Q: The target is a DUF6916 domain-containing protein from Flavobacterium.

Target sequence: MDITLLSVNNFNSLLNTIFVIKISEEVQLDAELISATEFNSYSPLERTPFSLVFRTQQKDEYYEQGIFTVIHPQEGNLELFLTPLGFDEVGMKYEAVFS

Starting minibinder: LPPEVVEYLEAIFGEEVIAANRDVLADAFRHKVETGRLLAAFPLEPGEPPDSPAGRRKKILRHANALFVQHPEEVRLRQ

The predicted pose of the binder on its target:
């Protein structure tokens, strides 16, 4: 799926569902989509920018930013740039900003 | 730094915040242009306020890096 055509509405119904982040061919993480938020501004680019936050169960380690395949069992897969946000009591959160 | 990138970030964070963080943005852009790689974006430390000056710089870098990945033509054409 071409990520340049997505909007926050594509993800609202997927809140609190589990995605899989493929770190490598051998390493995968389950991640809950915990937020989908539009930024409150215009953009000179084609799309209203928004972000997704995915939360893993990693307690004390994390993966550095990168482009990862992110899979939803019903919706298919996306190639997303994810950056580590910070831990909460459940695990490390990662953000995907759609510019 | 391309004007479209600056305009986008100012719309998200405000002009004053972006002006105060031009150094990190210039570093991120130069690093990407010179090496083809993104500056590392680090998570908040435990207990670090996300709205602190350091937290805002981290957030700005995350947005800049995402923009460089999703809109590479805006980054490359300004060498």
């Amino acid at each position: 799926m071409d990520i340049t055509l997505l909007s926050v509405n594509n993800f609202n119904s997927l809140l609190n569902t589990i995605f899989v982040i493929k770190i490598s061919e051998e390493v995968q993480l389950d991640a809950e989509l915990i937020s989908a938020t539009e930024f409150n501004s215009y953009s000179p680019l084609e799309r209203t920018p928004f972000s997704l936050v995915f939360r893993t169960q990693q307690k004390d380690e994390y993966y550095e930013q990168g482009i990862f395949t992110v899979i939803h069992p019903q919706e298919g897969n996306l190639e997303l740039f994810l950056t580590p946000l910070g831990f909460d009591e459940v695990g490390m959160k990662y953000e995907a900003v759609f510019s | 730094l391309p004007p479209e990138v600056v305009e986008y970030l100012e719309a998200i964070f405000g002009e004053e915040v972006i002006a105060a963080n031009r150094d990190v943005l210039a570093d991120a852009f130069r690093h990407k242009v010179e090496t083809g790689r993104l500056l590392a974006a680090f998570p908040l430390e435990p207990g670090e306020p996300p709205d602190s000056p350091a937290g805002r710089r981290k957030k700005i870098l995350r947005h800049a890096n995402a923009l460089f990945v999703q809109h590479p033509e805006e980054v490359r054409l300004r060498q």

All structures and binding outcomes here are computed, not measured.

What does L38→D + A41→I do to the binder? L38 rests against target F81, and A41's backbone hydrogen-bonds to target Q65.

A: The mutant is about as likely to bind, by the model, so the start remains the reference. Both new residues only graze the target, while binder Y8 gains a hydrogen bond to target S99. Neither old contact seems essential.

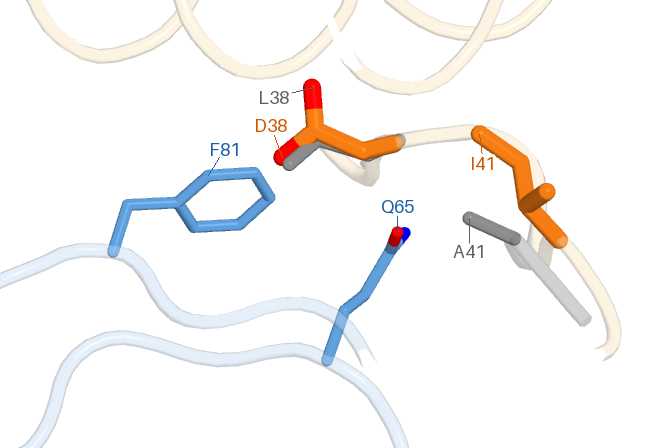
L38→D + A41→I near target Q65 and F81, with old side chains gray, new ones orange and target residues blue. Each close-up shows one of several predicted models, with close polar atoms joined by dashes; some don't hold up in repeat predictions, and the text doesn't count them.

Q: And L38→F + N65→E? Both residues touch target F81, and N65, on helix 3, hydrogen-bonds to target Q65.

A: The calculation strongly disfavors this pair. No reliable bound arrangement emerges, so crowding or an unpaired charge beside target F81 is only a guess.

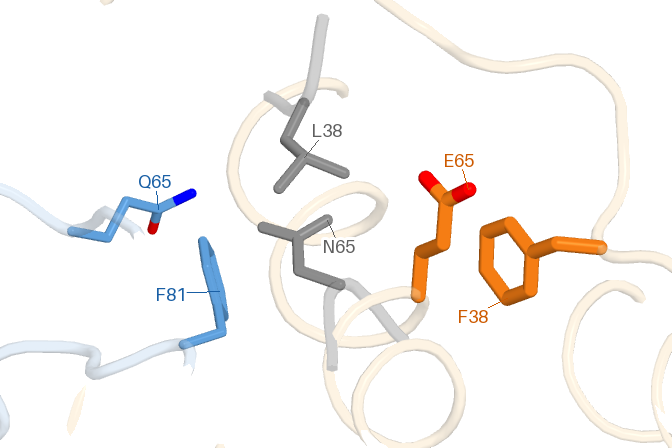
L38→F + N65→E with target Q65 and F81.

Q: What about E4→R + A40→Q? E4, on helix 1, grazes target P44, and loop residue A40 grazes target Q65.

A: This mutant is more likely to bind, by the model, and becomes the reference. R4 hydrogen-bonds to the backbone of target P44, Q40 stays peripheral, and binder Q70 gains a hydrogen bond to target R47. The added bonds may explain the gain.

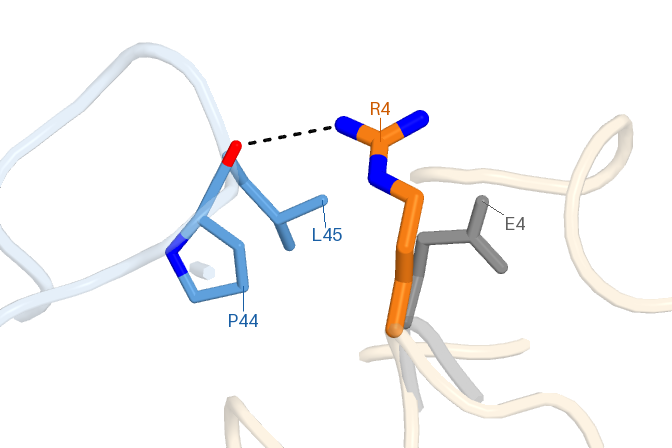
E4→R beside target P44 and L45.

Q: How does Q40→E + Q70→E fare? Q40 skims target E64 and Q65. Q70, on helix 3, touches target I3 and F98 and hydrogen-bonds to target R47 and the V97 and S99 backbone.

A: The calculation has no real preference, and the reference stays. E70 forms a salt bridge with target R47 and hydrogen-bonds to target S99, while E40 sits near the like-charged target E64. Gains and losses may cancel.

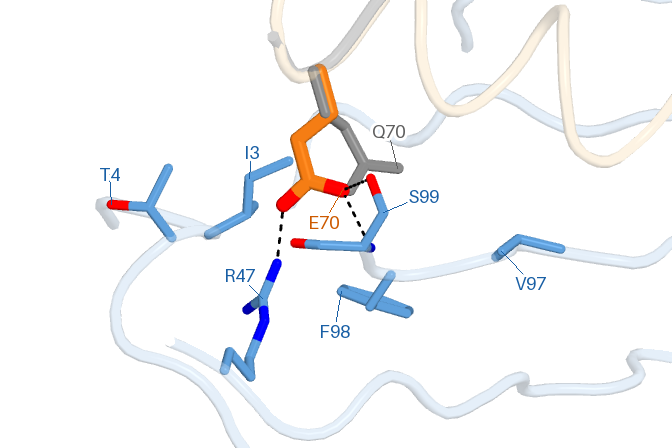
Q70→E among target I3, R47, V97, F98 and S99.

Q: What happens with V69→F + H71→F? V69 lies against target I67 and F81. H71, just past helix 3, touches target L45 and S99, hydrogen-bonding to the latter's backbone.

A: Binding is less likely, by the model. F69 keeps the same partners, but F71 only brushes target S99. Phenylalanine cannot replace histidine's hydrogen bond, a plausible cost, though bulk at 69 could contribute.

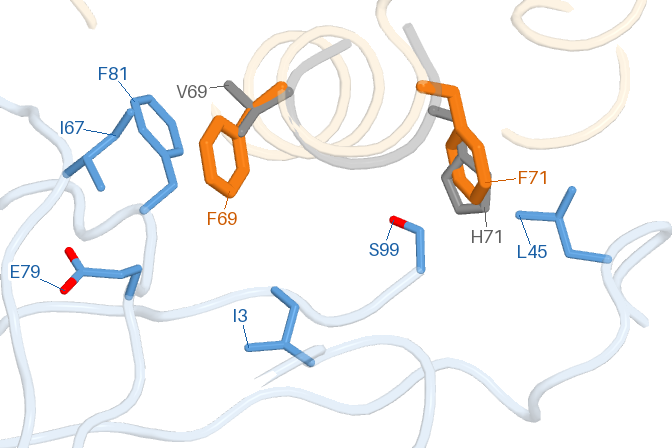
V69→F + H71→F with target L45, I67, F81 and S99.

Q: And E7→Q + P43→K + H63→F? E7 touches target Y42 and P44, hydrogen-bonding to the tyrosine. Loop residue P43 nestles among target Y62, P84, L85 and M92, and H63 meets target F39 and V97.

A: The calculation disfavors it. Q7 loses target Y42, and F63 keeps its partners. K43 leaves the pocket for a salt bridge with target E64, and binder L44 loses its backbone bond to target L85. A surface charge pair probably compensates poorly for hydrophobic packing.

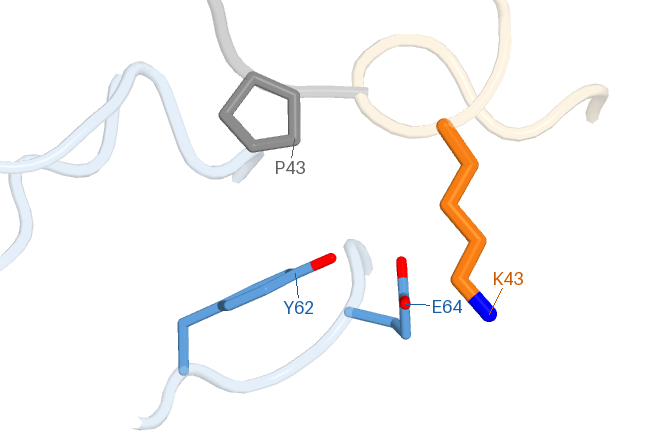
P43→K near target Y62 and E64, with the old binder laid onto the new pose.

Q: What of A26→E + Q40→P? A26, on helix 2, has no lasting target contact, and Q40 skims target E64 and Q65.

A: The modelled likelihood of binding hardly moves, so neither is kept. E26 stays off the interface and P40 just grazes target Q65, suggesting tolerant positions.

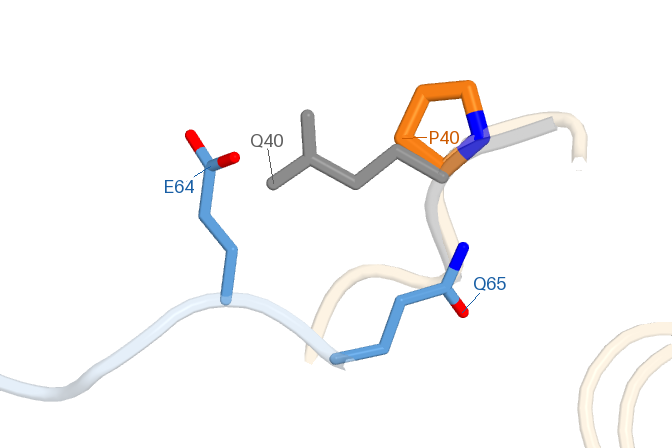
Q40→P beside target E64 and Q65.

Q: And R37→E + Q40→K? Loop residue R37 is off the interface, with Q40 at its edge.

A: The calculation rates it about level with the reference, which stays. E37 makes no lasting contact, and K40 forms a salt bridge with target E64. Such a bridge may add little where water competes for both charges.

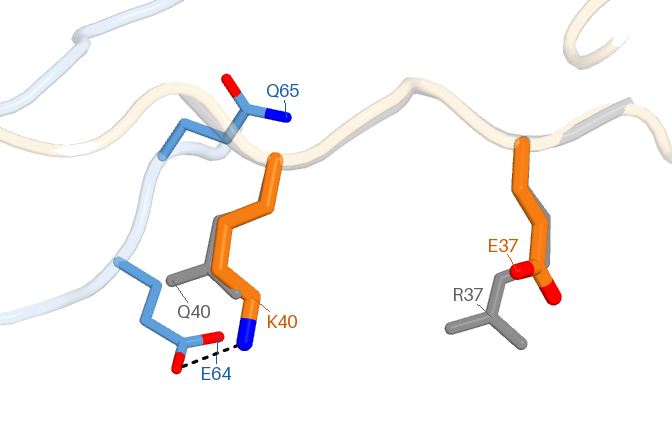
R37→E + Q40→K with target E64 and Q65.

Q: What does P43→L + Q70→S do? P43 fills the pocket by target Y62, and Q70 hydrogen-bonds to target R47, V97 and S99.

A: This mutant is far less likely to bind, by the model. L43 keeps the pocket contacts and adds target G86, but S70 scarcely reaches target S99, and binder E7 loses target Y42. Serine is probably too short for glutamine's network, though losing proline's rigidity may also matter.

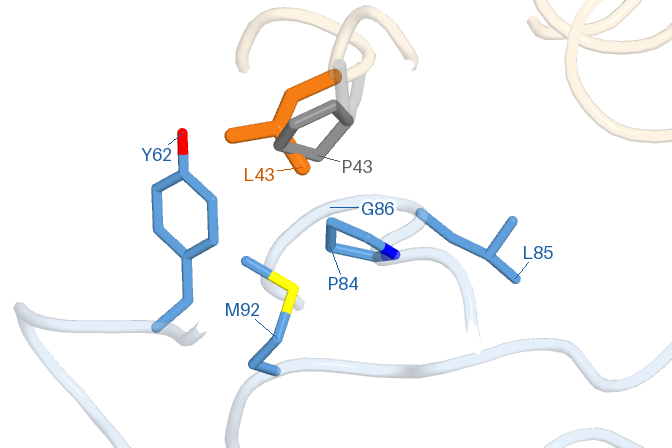
P43→L among target Y62, P84, L85, G86 and M92.

Q: How about L38→A + H71→Y? L38 touches target F81, and H71 touches target L45 and S99.

A: It is disfavored by the calculation. A38 trades target F81 for a backbone hydrogen bond to target Q65. Y71 keeps the bond to target S99 but contacts target T4 instead of L45. Lost hydrophobic packing at either site could be responsible.

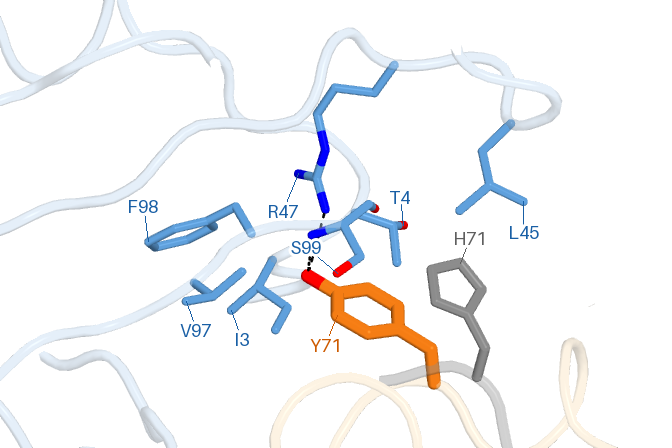
H71→Y near target T4, L45 and S99.

Q: And A41→M + P43→S? A41's backbone bonds to target Q65, and P43 contacts target Y62, P84, L85 and M92.

A: By the model, the pair is less likely to bind. M41 leans on target Q65 without the bond. S43 hydrogen-bonds to target Y62 but loses target L85 and M92, suggesting that a small polar residue underfills this pocket.

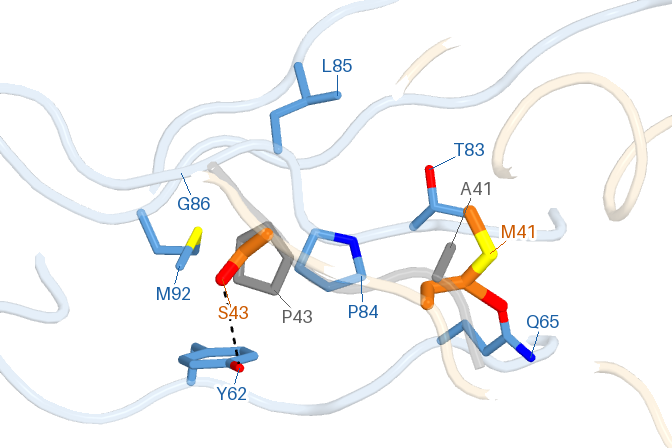
A41→M + P43→S with target Y62, Q65, P84, L85 and M92.

Q: What about E7→F + L39→A + A66→K? E7 contacts target Y42 and P44, L39's backbone bonds to target Q65, and A66, on helix 3, sits against target F81 and V97.

A: The calculation heavily disfavors this mutant and cannot place it reliably. Lysine plausibly brings too much bulk and charge to a snug hydrophobic site, but its effect is not isolated.

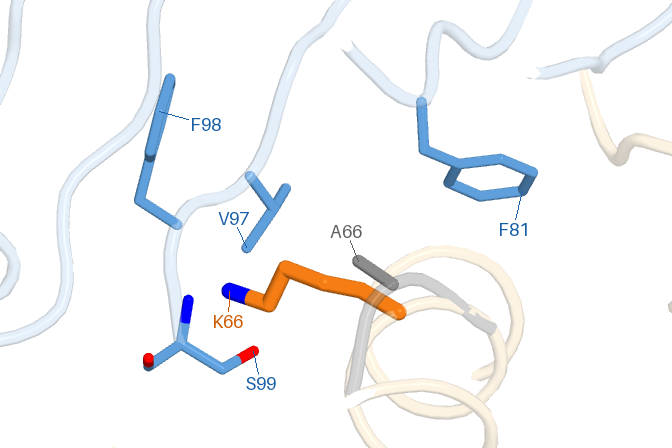
A66→K near target F81 and V97, with the mutant laid onto the earlier design's pose.

Q: And Y8→M + L38→M + A41→R? Y8, on helix 1, contacts target S43, P44, L45 and P49 and hydrogen-bonds to target S99. L38 and A41 meet target F81 and Q65, respectively.

A: Binding becomes much less likely, by the model, with no dependable structure to inspect. Losing tyrosine's broad ring against the target loop is one possible cause among the three changes.

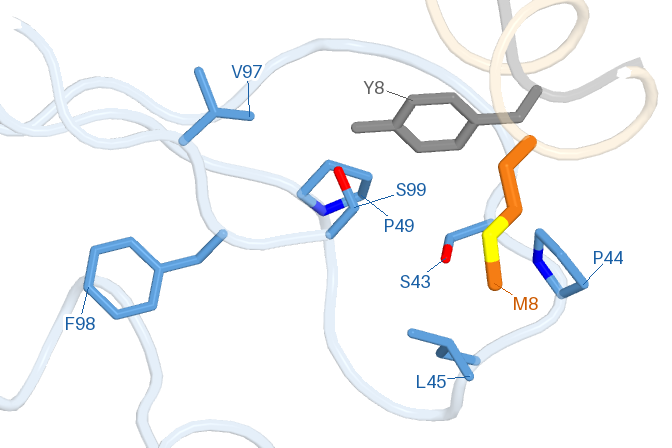
Y8→M with target S43, P44, L45, P49 and S99.

Q: How does A11→N + P43→V + L44→S fare? A11 brushes target S41 and Y42, P43 occupies its pocket, and L44 pairs backbones with target L85.

A: The calculation disfavors it. N11 hydrogen-bonds to the backbone of target Y42, while binder E7 loses that tyrosine. S44 preserves the backbone pairing, but V43 misses target M92. Proline's shape may suit the pocket better.

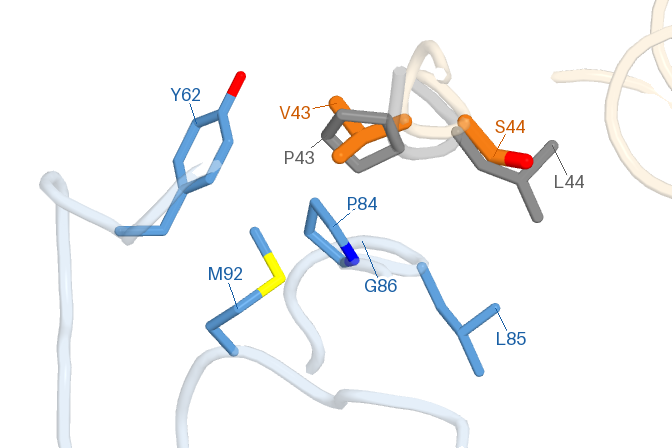
P43→V + L44→S by target Y62, P84, L85 and M92.

Q: What of R4→E + H31→D + F42→P? R4 bonds to target P44's backbone, H31 on helix 2 is off the interface, and F42 grazes target Y62 and P84.

A: This mutant is less likely to bind, by the model. E4 loses the bond, as glutamate's side chain cannot donate one, while D31 and P42 make little or no contact. That fits a preference for arginine at 4, though proline could also strain the loop.

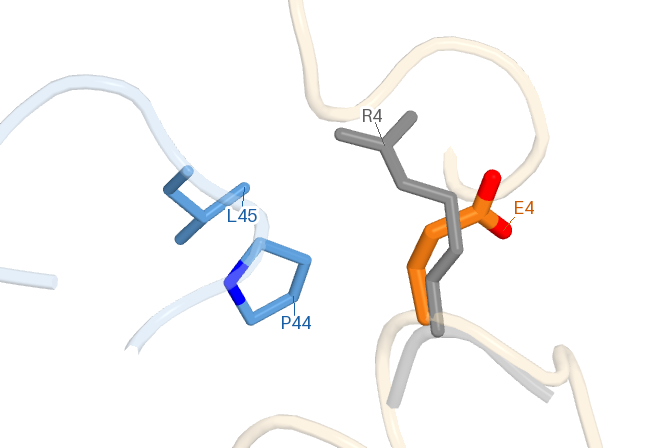
R4→E beside target P44 and L45.

Q: And E7→R + N65→L + E74→F? E7 hydrogen-bonds to target Y42, N65 bonds to target Q65 beside F81, and loop residue E74 grazes target L45.

A: The calculation favors it, making it the reference. L65 lies against target F81 and F74 against target L45, while R7 only brushes target P44. The hydrogen bonds from binder positions 4, 7 and 65 disappear, so better hydrophobic packing probably outweighs them.

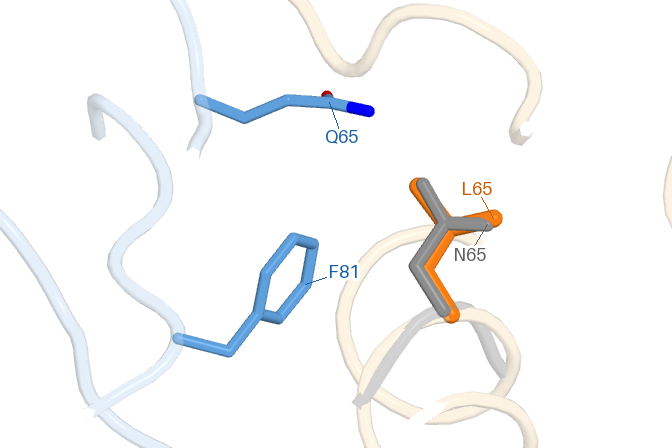
N65→L with target Q65 and F81.

Q: What does L9→F + E45→R do? Neither L9, on helix 1, nor loop residue E45 steadily contacts the target.

A: The mutant is more likely to bind, by the model, and becomes the reference. Both new residues stay off the interface, so direct contacts do not explain it. The binder may settle differently: I12 gains target S43, H63 gains target P49 and Q70 adds a bond to target S99, while Y8 loses target P49 and S99.

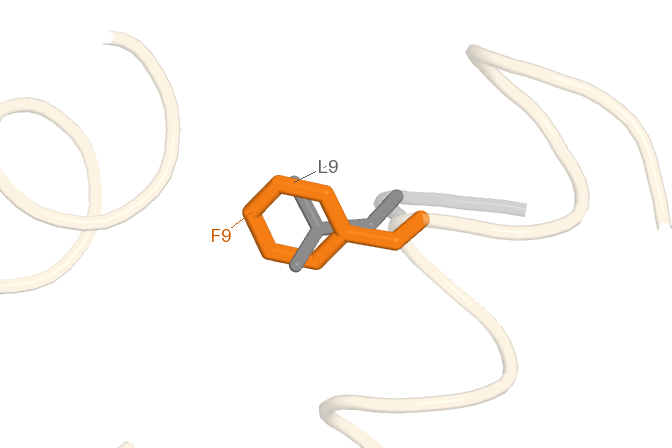
L9→F, with no target residue close enough to draw.

Q: Which design is best overall?

A: The one carrying E4→R + E7→R + L9→F + A40→Q + E45→R + N65→L + E74→F. By the model, it is far more likely to bind than the start, and its interface is confidently predicted.

Final sequence: LPPRVVRYFEAIFGEEVIAANRDVLADAFRHKVETGRLLQAFPLRPGEPPDSPAGRRKKILRHALALFVQHPEFVRLRQ

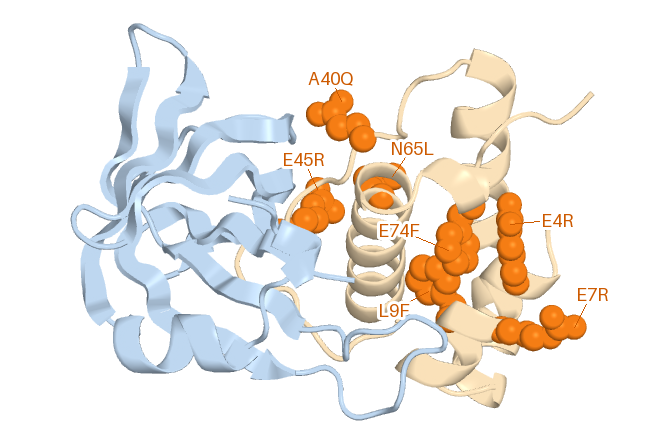
The final complex, with the target pale blue, the binder pale orange and side chains that differ from the start as orange spheres.

Q: What does this target want from a binder?

A: The predictions favor nonpolar cover for its hydrophobic surfaces: binder L38, L65 and V69 around target F81, a small A66 against target V97, aromatic Y8 and F74 on target L45, and I12, F13 and H63 on target F39. They also favor binder P43 in the pocket of target Y62, P84, L85 and M92. Every mutant replacing it is disfavored, although each carries other mutations.

The favored polar anchors are a long hydrogen-bonding side chain at binder position 70 and histidine at 71, both holding the target's terminal S99. The best design also retains its loop's backbone bonds to target Q65 and L85, and the salt bridge from binder R62 to target E95.

Binder position 40 is tolerant, and a salt bridge there brings no evident predicted gain. Since the mutations come in groups, the cautions are inferences: avoid charge at 65 or 66, shortening 70, removing the ring at 8, and placing phenylalanine or tyrosine at 71.